User: The target is lipid A phosphoethanolamine transferase from an unclassified Flavobacterium, possibly just one domain: MALILIIYRRYLWFSSLEYQSSFAGSNNRNTINTTLYENLLLRYFGKNWIGADIAFRYNATLDGFQNNSYLEFGRKFTPNNMFYIHPSVAFGGQKAYNYGIEVGILTLF

The starting nanobody is: DVQLVESGGGLVQPGGSLRLSCAASESISSFLLMAWYRQGPGEQRELVAVITRQGSTYYADSVKGRFTISRDNAKNMVYLLMSNLRPEDTAVYYCNRIPPGPWGQGTQVTVSS

Co-folded model of the target and the binder:
């Protein structure tokens, strides 16, 4: 459950500490008991925004940490289309990847 | 096109339960934040619940302990499980990302005896 969600003018700050079980179906790989600490901040600049997210996750089933961090950069060009990019890194002894990047263009009509 | 379509609303008695669904036409796995909002009669739209890409959740005080938000990235779905419903939960419910894109039609939830 979130400890803090603050939305003020051009900012959103989210902070949480929670214990989580998998919500996926009967797949055994999705039944995981984890402790998750997350901080996320978004800031808007007109039609642009930046975001930063960091999460520390201890997976009790794997007895290890699965941490990662995301950045988000995005821009609305019109009310119905936007561009975004999500560079990310993972860290911890049970991490699933080293780094990644996602790029997207959304058109919402 | 990415579209978010809300469904699952209806008329229910106080104390009842409903599960709202938010279906996306394309992948939502890249969205850092997905949320449910609601707008009651004569009221402004208010934030009800948030779920992050990491799986962390936030709930408004008025629904905490009664509502559960979840997401299924494989099915491009976000859900709101509402339990122990009260008349003050009557509203049109909307899902969206944060920062928000265009709003859908929403789904009406009416709690009345």
């Amino acid at each position: 459950m979130a400890l803090i969600l603050i939305i003020y003018r051009r900012y959103l700050w989210f902070s949480s500490l929670e214990y989580q079980s998998s919500f996926a179906g009967s797949n055994n790989r999705n039944t995981i008991n984890t402790t998750l600490y997350e901080n996320l901040l978004l800031r808007y600049f007109g039609k642009n925004w930046i975001g930063a997210d960091i999460a520390f996750r201890y997976n009790a089933t794997l007895d290890g940490f699965q941490n990662n961090s995301y950045l988000e950069f995005g821009r609305k060009f019109t009310p119905n289309n936007m561009f975004y990019i999500h560079p990310s890194v993972a860290f911890g002894g049970q991490k699933a990847y080293n780094y990644g990047i996602e790029v997207g263009i959304l058109t919402l009509f | 096109d990415v579209q978010l379509v809300e469904s699952g609303g209806g008329l229910v008695q106080p104390g009842g339960s409903l599960r709202l669904s938010c279906a996306a036409s394309e992948s939502i796995s890249s969205f850092l934040l997905m949320a449910w909002y609601r707008q009651g009669p004569g009221e402004q739209r208010e934030l009800v619940a948030v779920i992050t890409r990491q799986g962390s959740t936030y709930y408004a005080d008025s629904v905490k302990g009664r509502f559960t938000i979840s997401r299924d990235n494989a099915k491009n779905m976000v859900y709101l499980l509402m339990s122990n419903l009260r008349p003050e939960d009557t509203a049109v419910y909307y899902c969206n990302r944060i920062p928000p894109g265009p709003w859908g039609q929403g789904t009406q939830v009416t709690v009345s005896s």

Where does it sit?

Model: It lies across the target's strands. Binder CDR2 meets a polar patch around target E38, D53 and R57, CDR1 reaches target Y70 and Y84, and CDR3 rests near target Y44 and W49. Numbering is sequential along each chain, not an antibody scheme. All structures and outcomes here are computed, not measured.

User: What does S30->P + S56->D + G101->A do to the binder?

Model: It is predicted to be very damaging, and the pose shifts. Binder P30 loses the serine's hydrogen bond to target Y84. Binder S56 bonded to target S16 and E38; D56 pairs with target R57 but puts a negative charge beside E38, a plausible cost. Binder A101 makes no lasting contact.

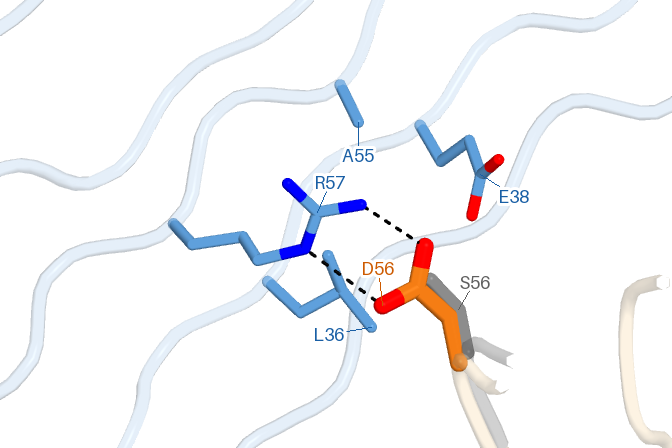
S56->D near target L36, E38, A55 and R57, the old binder overlaid on the new pose, with old side chains gray, new orange and target residues blue. Throughout, dashed lines are the polar contacts of just the one model drawn; the text follows the consensus of the predictions, so the two can differ.

User: And F31->N + G55->L + S56->Y?

Model: A large predicted loss, with no reliable placement of the nanobody. Originally, binder F31 touches target L106, the G55 backbone bonds to target Q20, and S56 fits against target F14. Leucine and tyrosine may crowd that CDR2 turn.

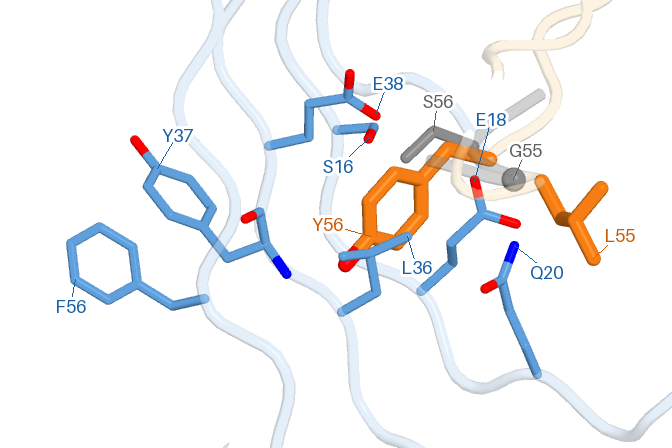
S56->Y + G55->L overlaid on the earlier pose, near target S16, E18, Q20 and E38.

User: What about S56->Y + Y58->D?

Model: The modelled interface deteriorates sharply, and the pose is uncertain. The changes remove the binder's small hydroxyl side chain beside target E38 and the ring covering target A2 and L5, where aspartate seems a poor substitute. Either could be responsible.

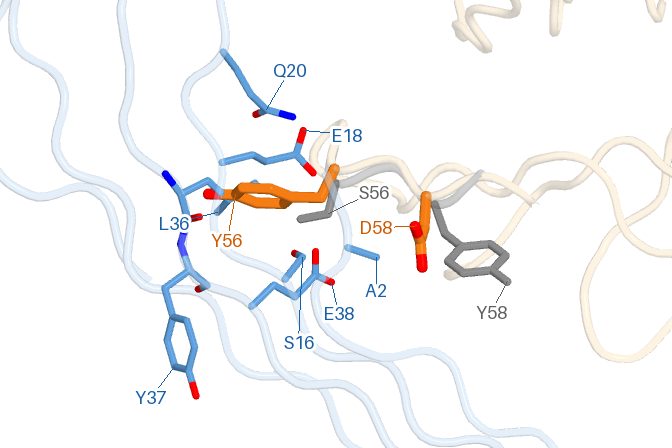
S56->Y + Y58->D overlaid on the earlier pose, near target A2, S16 and E38.

User: How does F31->H + Q54->N fare?

Model: It is predicted to be advantageous and becomes the best design so far. Binder residue 31 moves from target L106 to Y84. The shorter binder N54 keeps hydrogen bonds to target D53 and N68 and its backbone bond to R57, while its side chain trades R57 for E38. An amide can both donate and accept bonds, which suits this mixed patch, though the two changes share the credit.

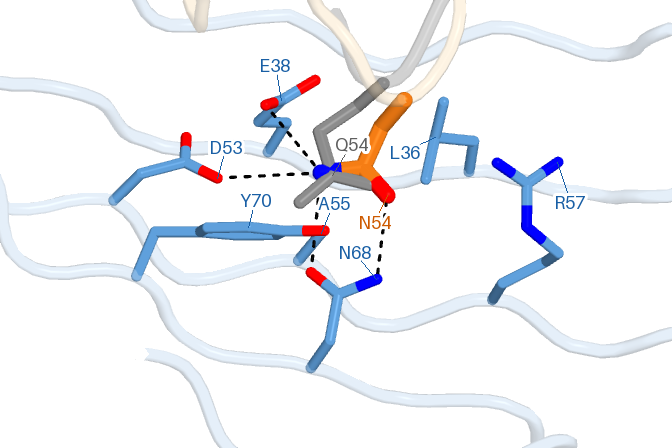
Q54->N among target E38, D53, R57 and N68.

User: On that design, what about T52->Y + P99->S + P102->Y?

Model: This is expected to be a much weaker binder, and no dependable pose emerges. Binder T52 bonded to target E38 beside F14, where tyrosine may not fit. Serine offers less nonpolar surface than binder P99 did to target L42, Y44 and W49, and P102's fit against target N80 and L108 is also altered.

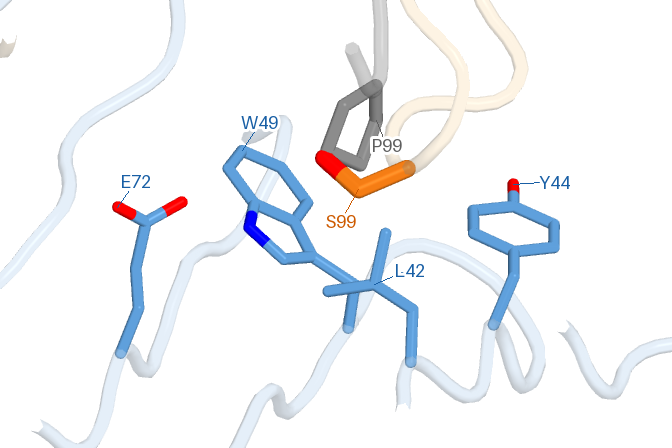
P99->S near target L42, Y44, W49 and E72.

User: And S29->E + V50->M + T57->K?

Model: The modelled interface improves, making this the best design so far. Binder V50 only grazed target L5, whereas the longer M50 reaches target F14. Binder K57 forms a salt bridge with target E18, replacing threonine's hydrogen bonds to E18 and A2. These may outweigh binder E29, which brings a like charge near target E102 where serine made no stable contact.

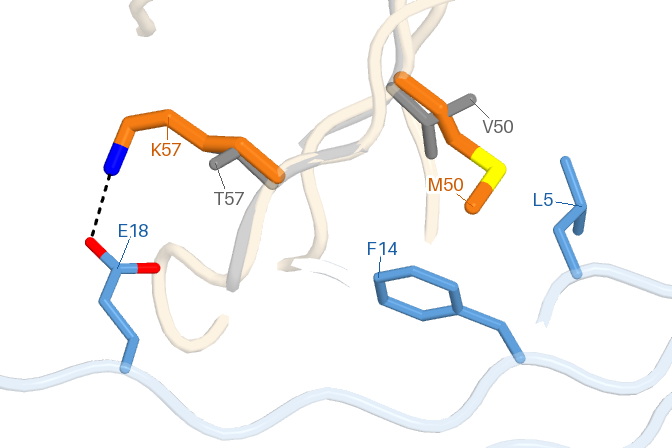
T57->K + V50->M with target L5, F14 and E18.

User: What happens with S30->R + G55->M + R97->L?

Model: A predicted loss. Binder R30 forms a salt bridge with target E102 but gives up serine's bonds to target Y84 and H86. Binder L97 touches target L108, leaving behind arginine's salt bridge to target E72 and contact with M82. Binder M55 adds only a backbone bond to target Q20. The new charge pair may not repay what is lost.

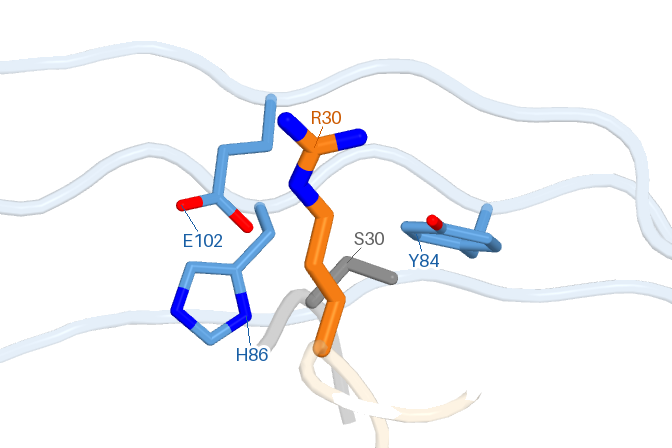
S30->R near target Y84, H86 and E102.

User: Suppose it is S30->R + R97->N + I98->F?

Model: That is predicted to be damaging. Binder F98 settles against target I7, L12, L42 and Y44, a nonpolar patch that isoleucine hardly reached. However, binder R30 only skims the target, and N97 holds no steady contact, so the bonds to target Y84, H86 and E72 disappear.

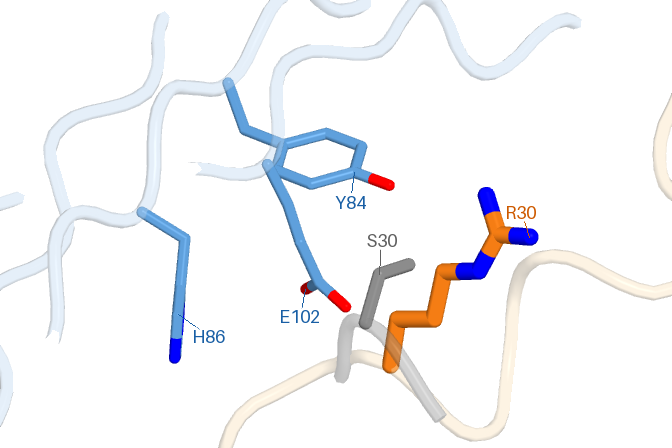
S30->R with target Y84, H86 and E102.

User: How about N54->K + R97->K + P100->L?

Model: The modelled interface deteriorates greatly. Binder K54 gains a salt bridge with target D53 but loses the hydrogen bond to E38. Binder K97 keeps its charge yet no longer pairs with target E72, and L100 loses proline's backbone bond to target K76. Matching charge alone seems insufficient.

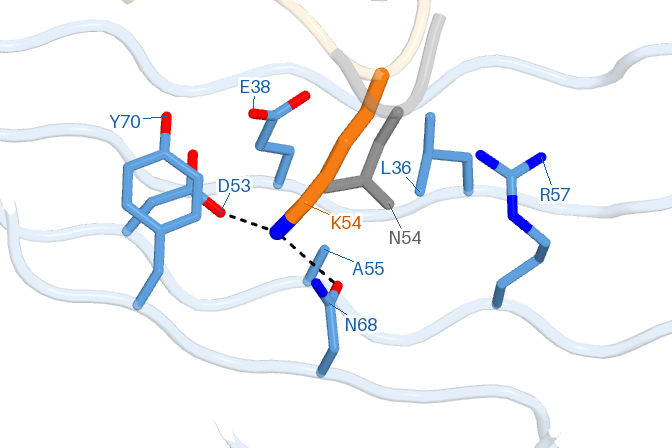
N54->K among target E38, D53, R57 and N68.

User: And L32->Y + P100->M?

Model: It is expected to be a weaker binder. Binder L32 nestled against target Y70, E72 and H86; the larger tyrosine lies against target L106 instead, and binder S30 loses its bond to target Y84. Binder M100 retains the backbone bond to target K76, so the disturbance appears to lie mainly in CDR1.

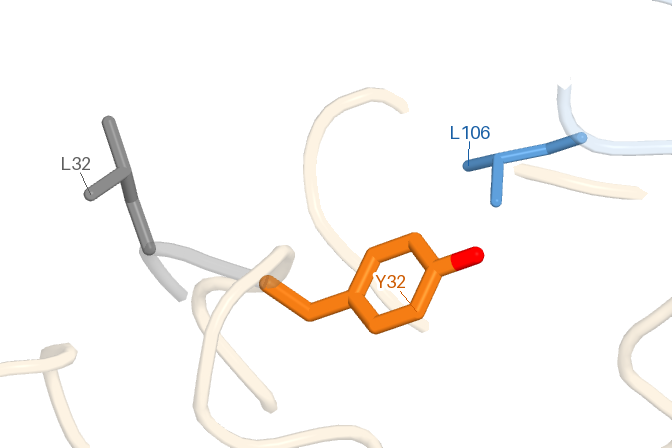
L32->Y near target L106, with the old binder overlaid on the new pose.

User: What does K57->Y + Y58->K + P99->K do?

Model: It brings a large predicted loss. Binder Y57 touches target E18 but cannot form a salt bridge, and K58 keeps target A2 and L5 while losing F14. Binder K99 retains only Y44 from proline's target patch of L42, Y44 and W49. Both lysines put charge on surfaces that probably prefer nonpolar partners.

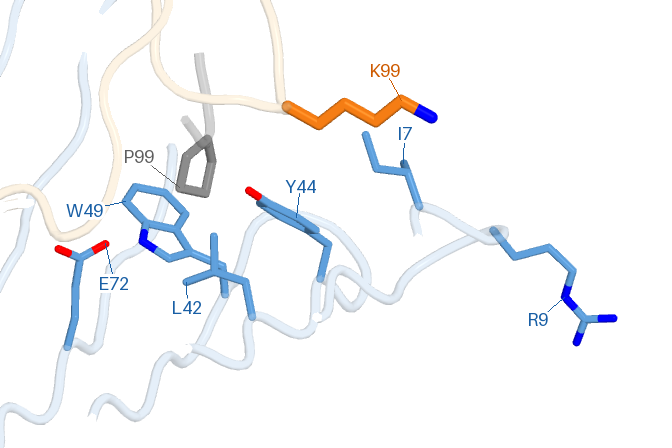
P99->K near target L42, Y44 and W49.

User: What about L32->P + T52->S + S56->N?

Model: This is predicted to be severely damaging, with no trustworthy pose. Binder T52 and S56 both touched target F14 and bonded to E38, and even modest replacements might upset that fit. Proline could equally distort CDR1, where binder L32 met target Y70, so the cause is unresolved.

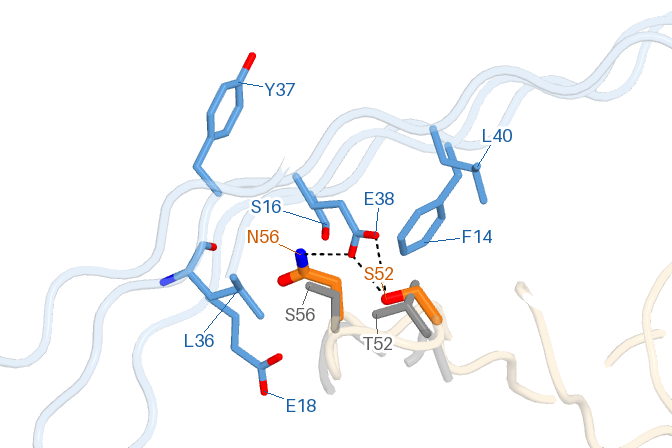
S56->N + T52->S near target F14, S16 and E38.

User: And H31->N + N54->Y + Y58->M?

Model: The modelled interface deteriorates. Binder N31 bonds to target Y84, which histidine leaned against, and M58 preserves tyrosine's contacts with target A2, L5 and F14. Binder Y54 spreads across the polar patch but loses the hydrogen bonds to target E38, D53 and N68, the likeliest cost.

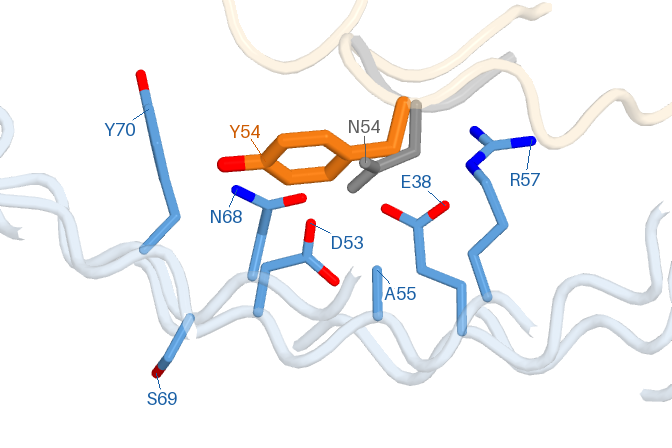
N54->Y among target E38, D53, N68 and Y70.

User: How does S30->R + L33->I + P100->F turn out?

Model: A predicted gain, and it becomes the best design so far. Binder P100 offered a backbone bond to target K76; F100 instead rests among target Y44, K47, W49, K76 and M82, whose rings and long side chains suit an aromatic partner. Binder I33 adds target L12 to the existing L40 contact. Binder R30 touches target E102 but drops the bonds to Y84 and H86. The added nonpolar contact probably helps, though no change is isolated.

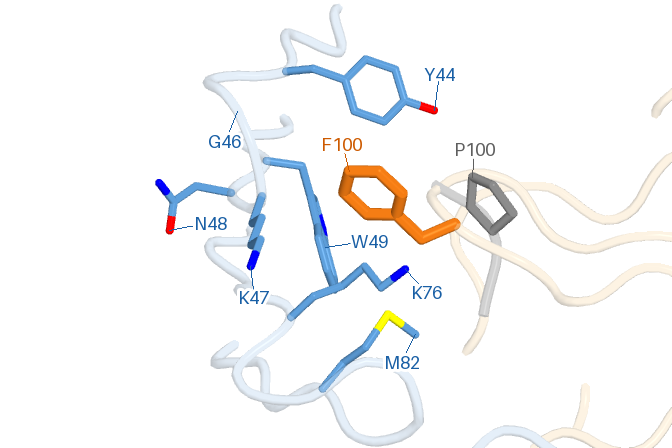
P100->F among target Y44, K47, W49, K76 and M82.

User: From there, what about R30->Y + T52->I + R97->W?

Model: It is expected to be a far weaker binder, with its placement unresolved. Isoleucine lacks the hydroxyl that binder T52 offered target E38. Bulky rings also replace the flexible binder arginines beside target E102 and M82, and may fit poorly.

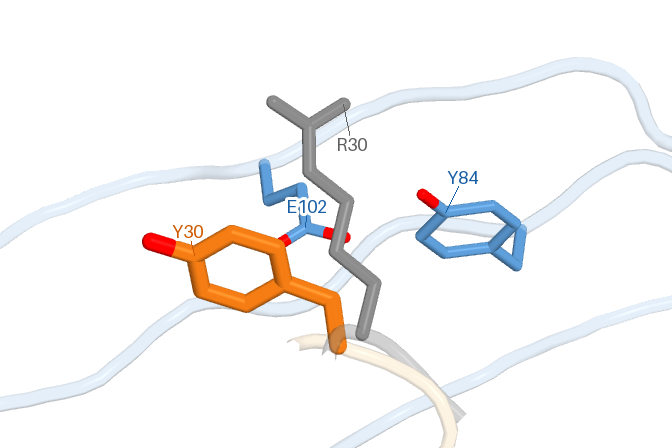
R30->Y overlaid on the earlier pose, near target Y84 and E102.

User: And I33->V + T52->V + S56->G?

Model: A heavy predicted loss. Binder V52 still touches target F14 and E38 but cannot hydrogen-bond through its side chain. Binder G56 bonds to E38 through its backbone but loses F14, and N54 also lets go of E38. The smaller binder V33 leaves target L12 and scarcely reaches L40. Both the polar network and the nonpolar fit appear to suffer.

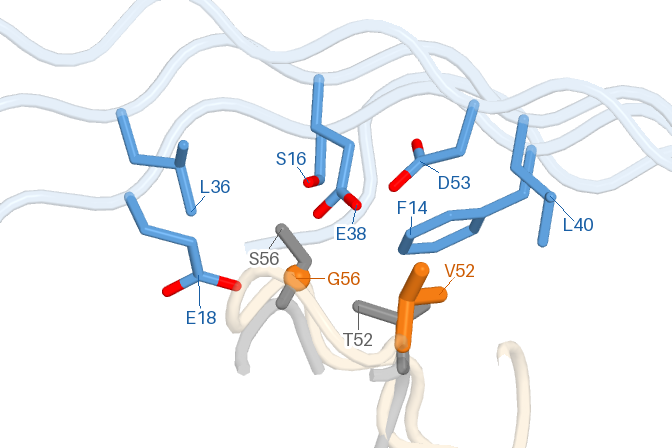
S56->G + T52->V near target F14, E38 and L40.

User: Which design is best overall?

Model: The one carrying F31->H + Q54->N, then S29->E + V50->M + T57->K, then S30->R + L33->I + P100->F. It is predicted to be a much stronger binder than the start, with a confidently modelled interface: DVQLVESGGGLVQPGGSLRLSCAASESIERHLIMAWYRQGPGEQRELVAMITRNGSKYYADSVKGRFTISRDNAKNMVYLLMSNLRPEDTAVYYCNRIPFGPWGQGTQVTVSS

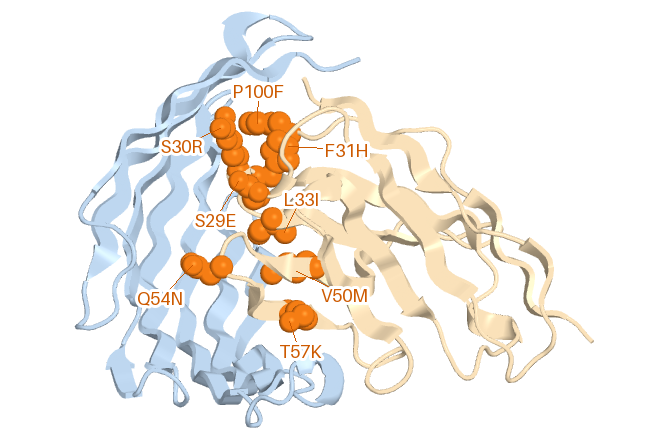
The whole final complex, target pale blue and binder pale orange, with side chains that differ from the start as orange spheres.

User: What does this target want from a binder?

Model: The predictions favor small polar side chains around target E38: binder T52, S56 and N54, the last also bonding to target D53. They favor positive charges at binder K57 and R53, facing target E18 and E102.

Around these, they favor nonpolar cover: binder M50 and Y58 over target F14, L32 against target Y70, I33 on target L12 and L40, and P99 with aromatic F100 at target Y44 and W49. Binder position 30 is less clear, since arginine appears in both gains and losses.

Every design replacing binder T52, S56, R97, L32, Y58 or P99 is a predicted loss, though always alongside other changes. The predictions argue against bulk or lost hydrogen bonds near target E38, an acid beside it, and charged side chains on the nonpolar patches.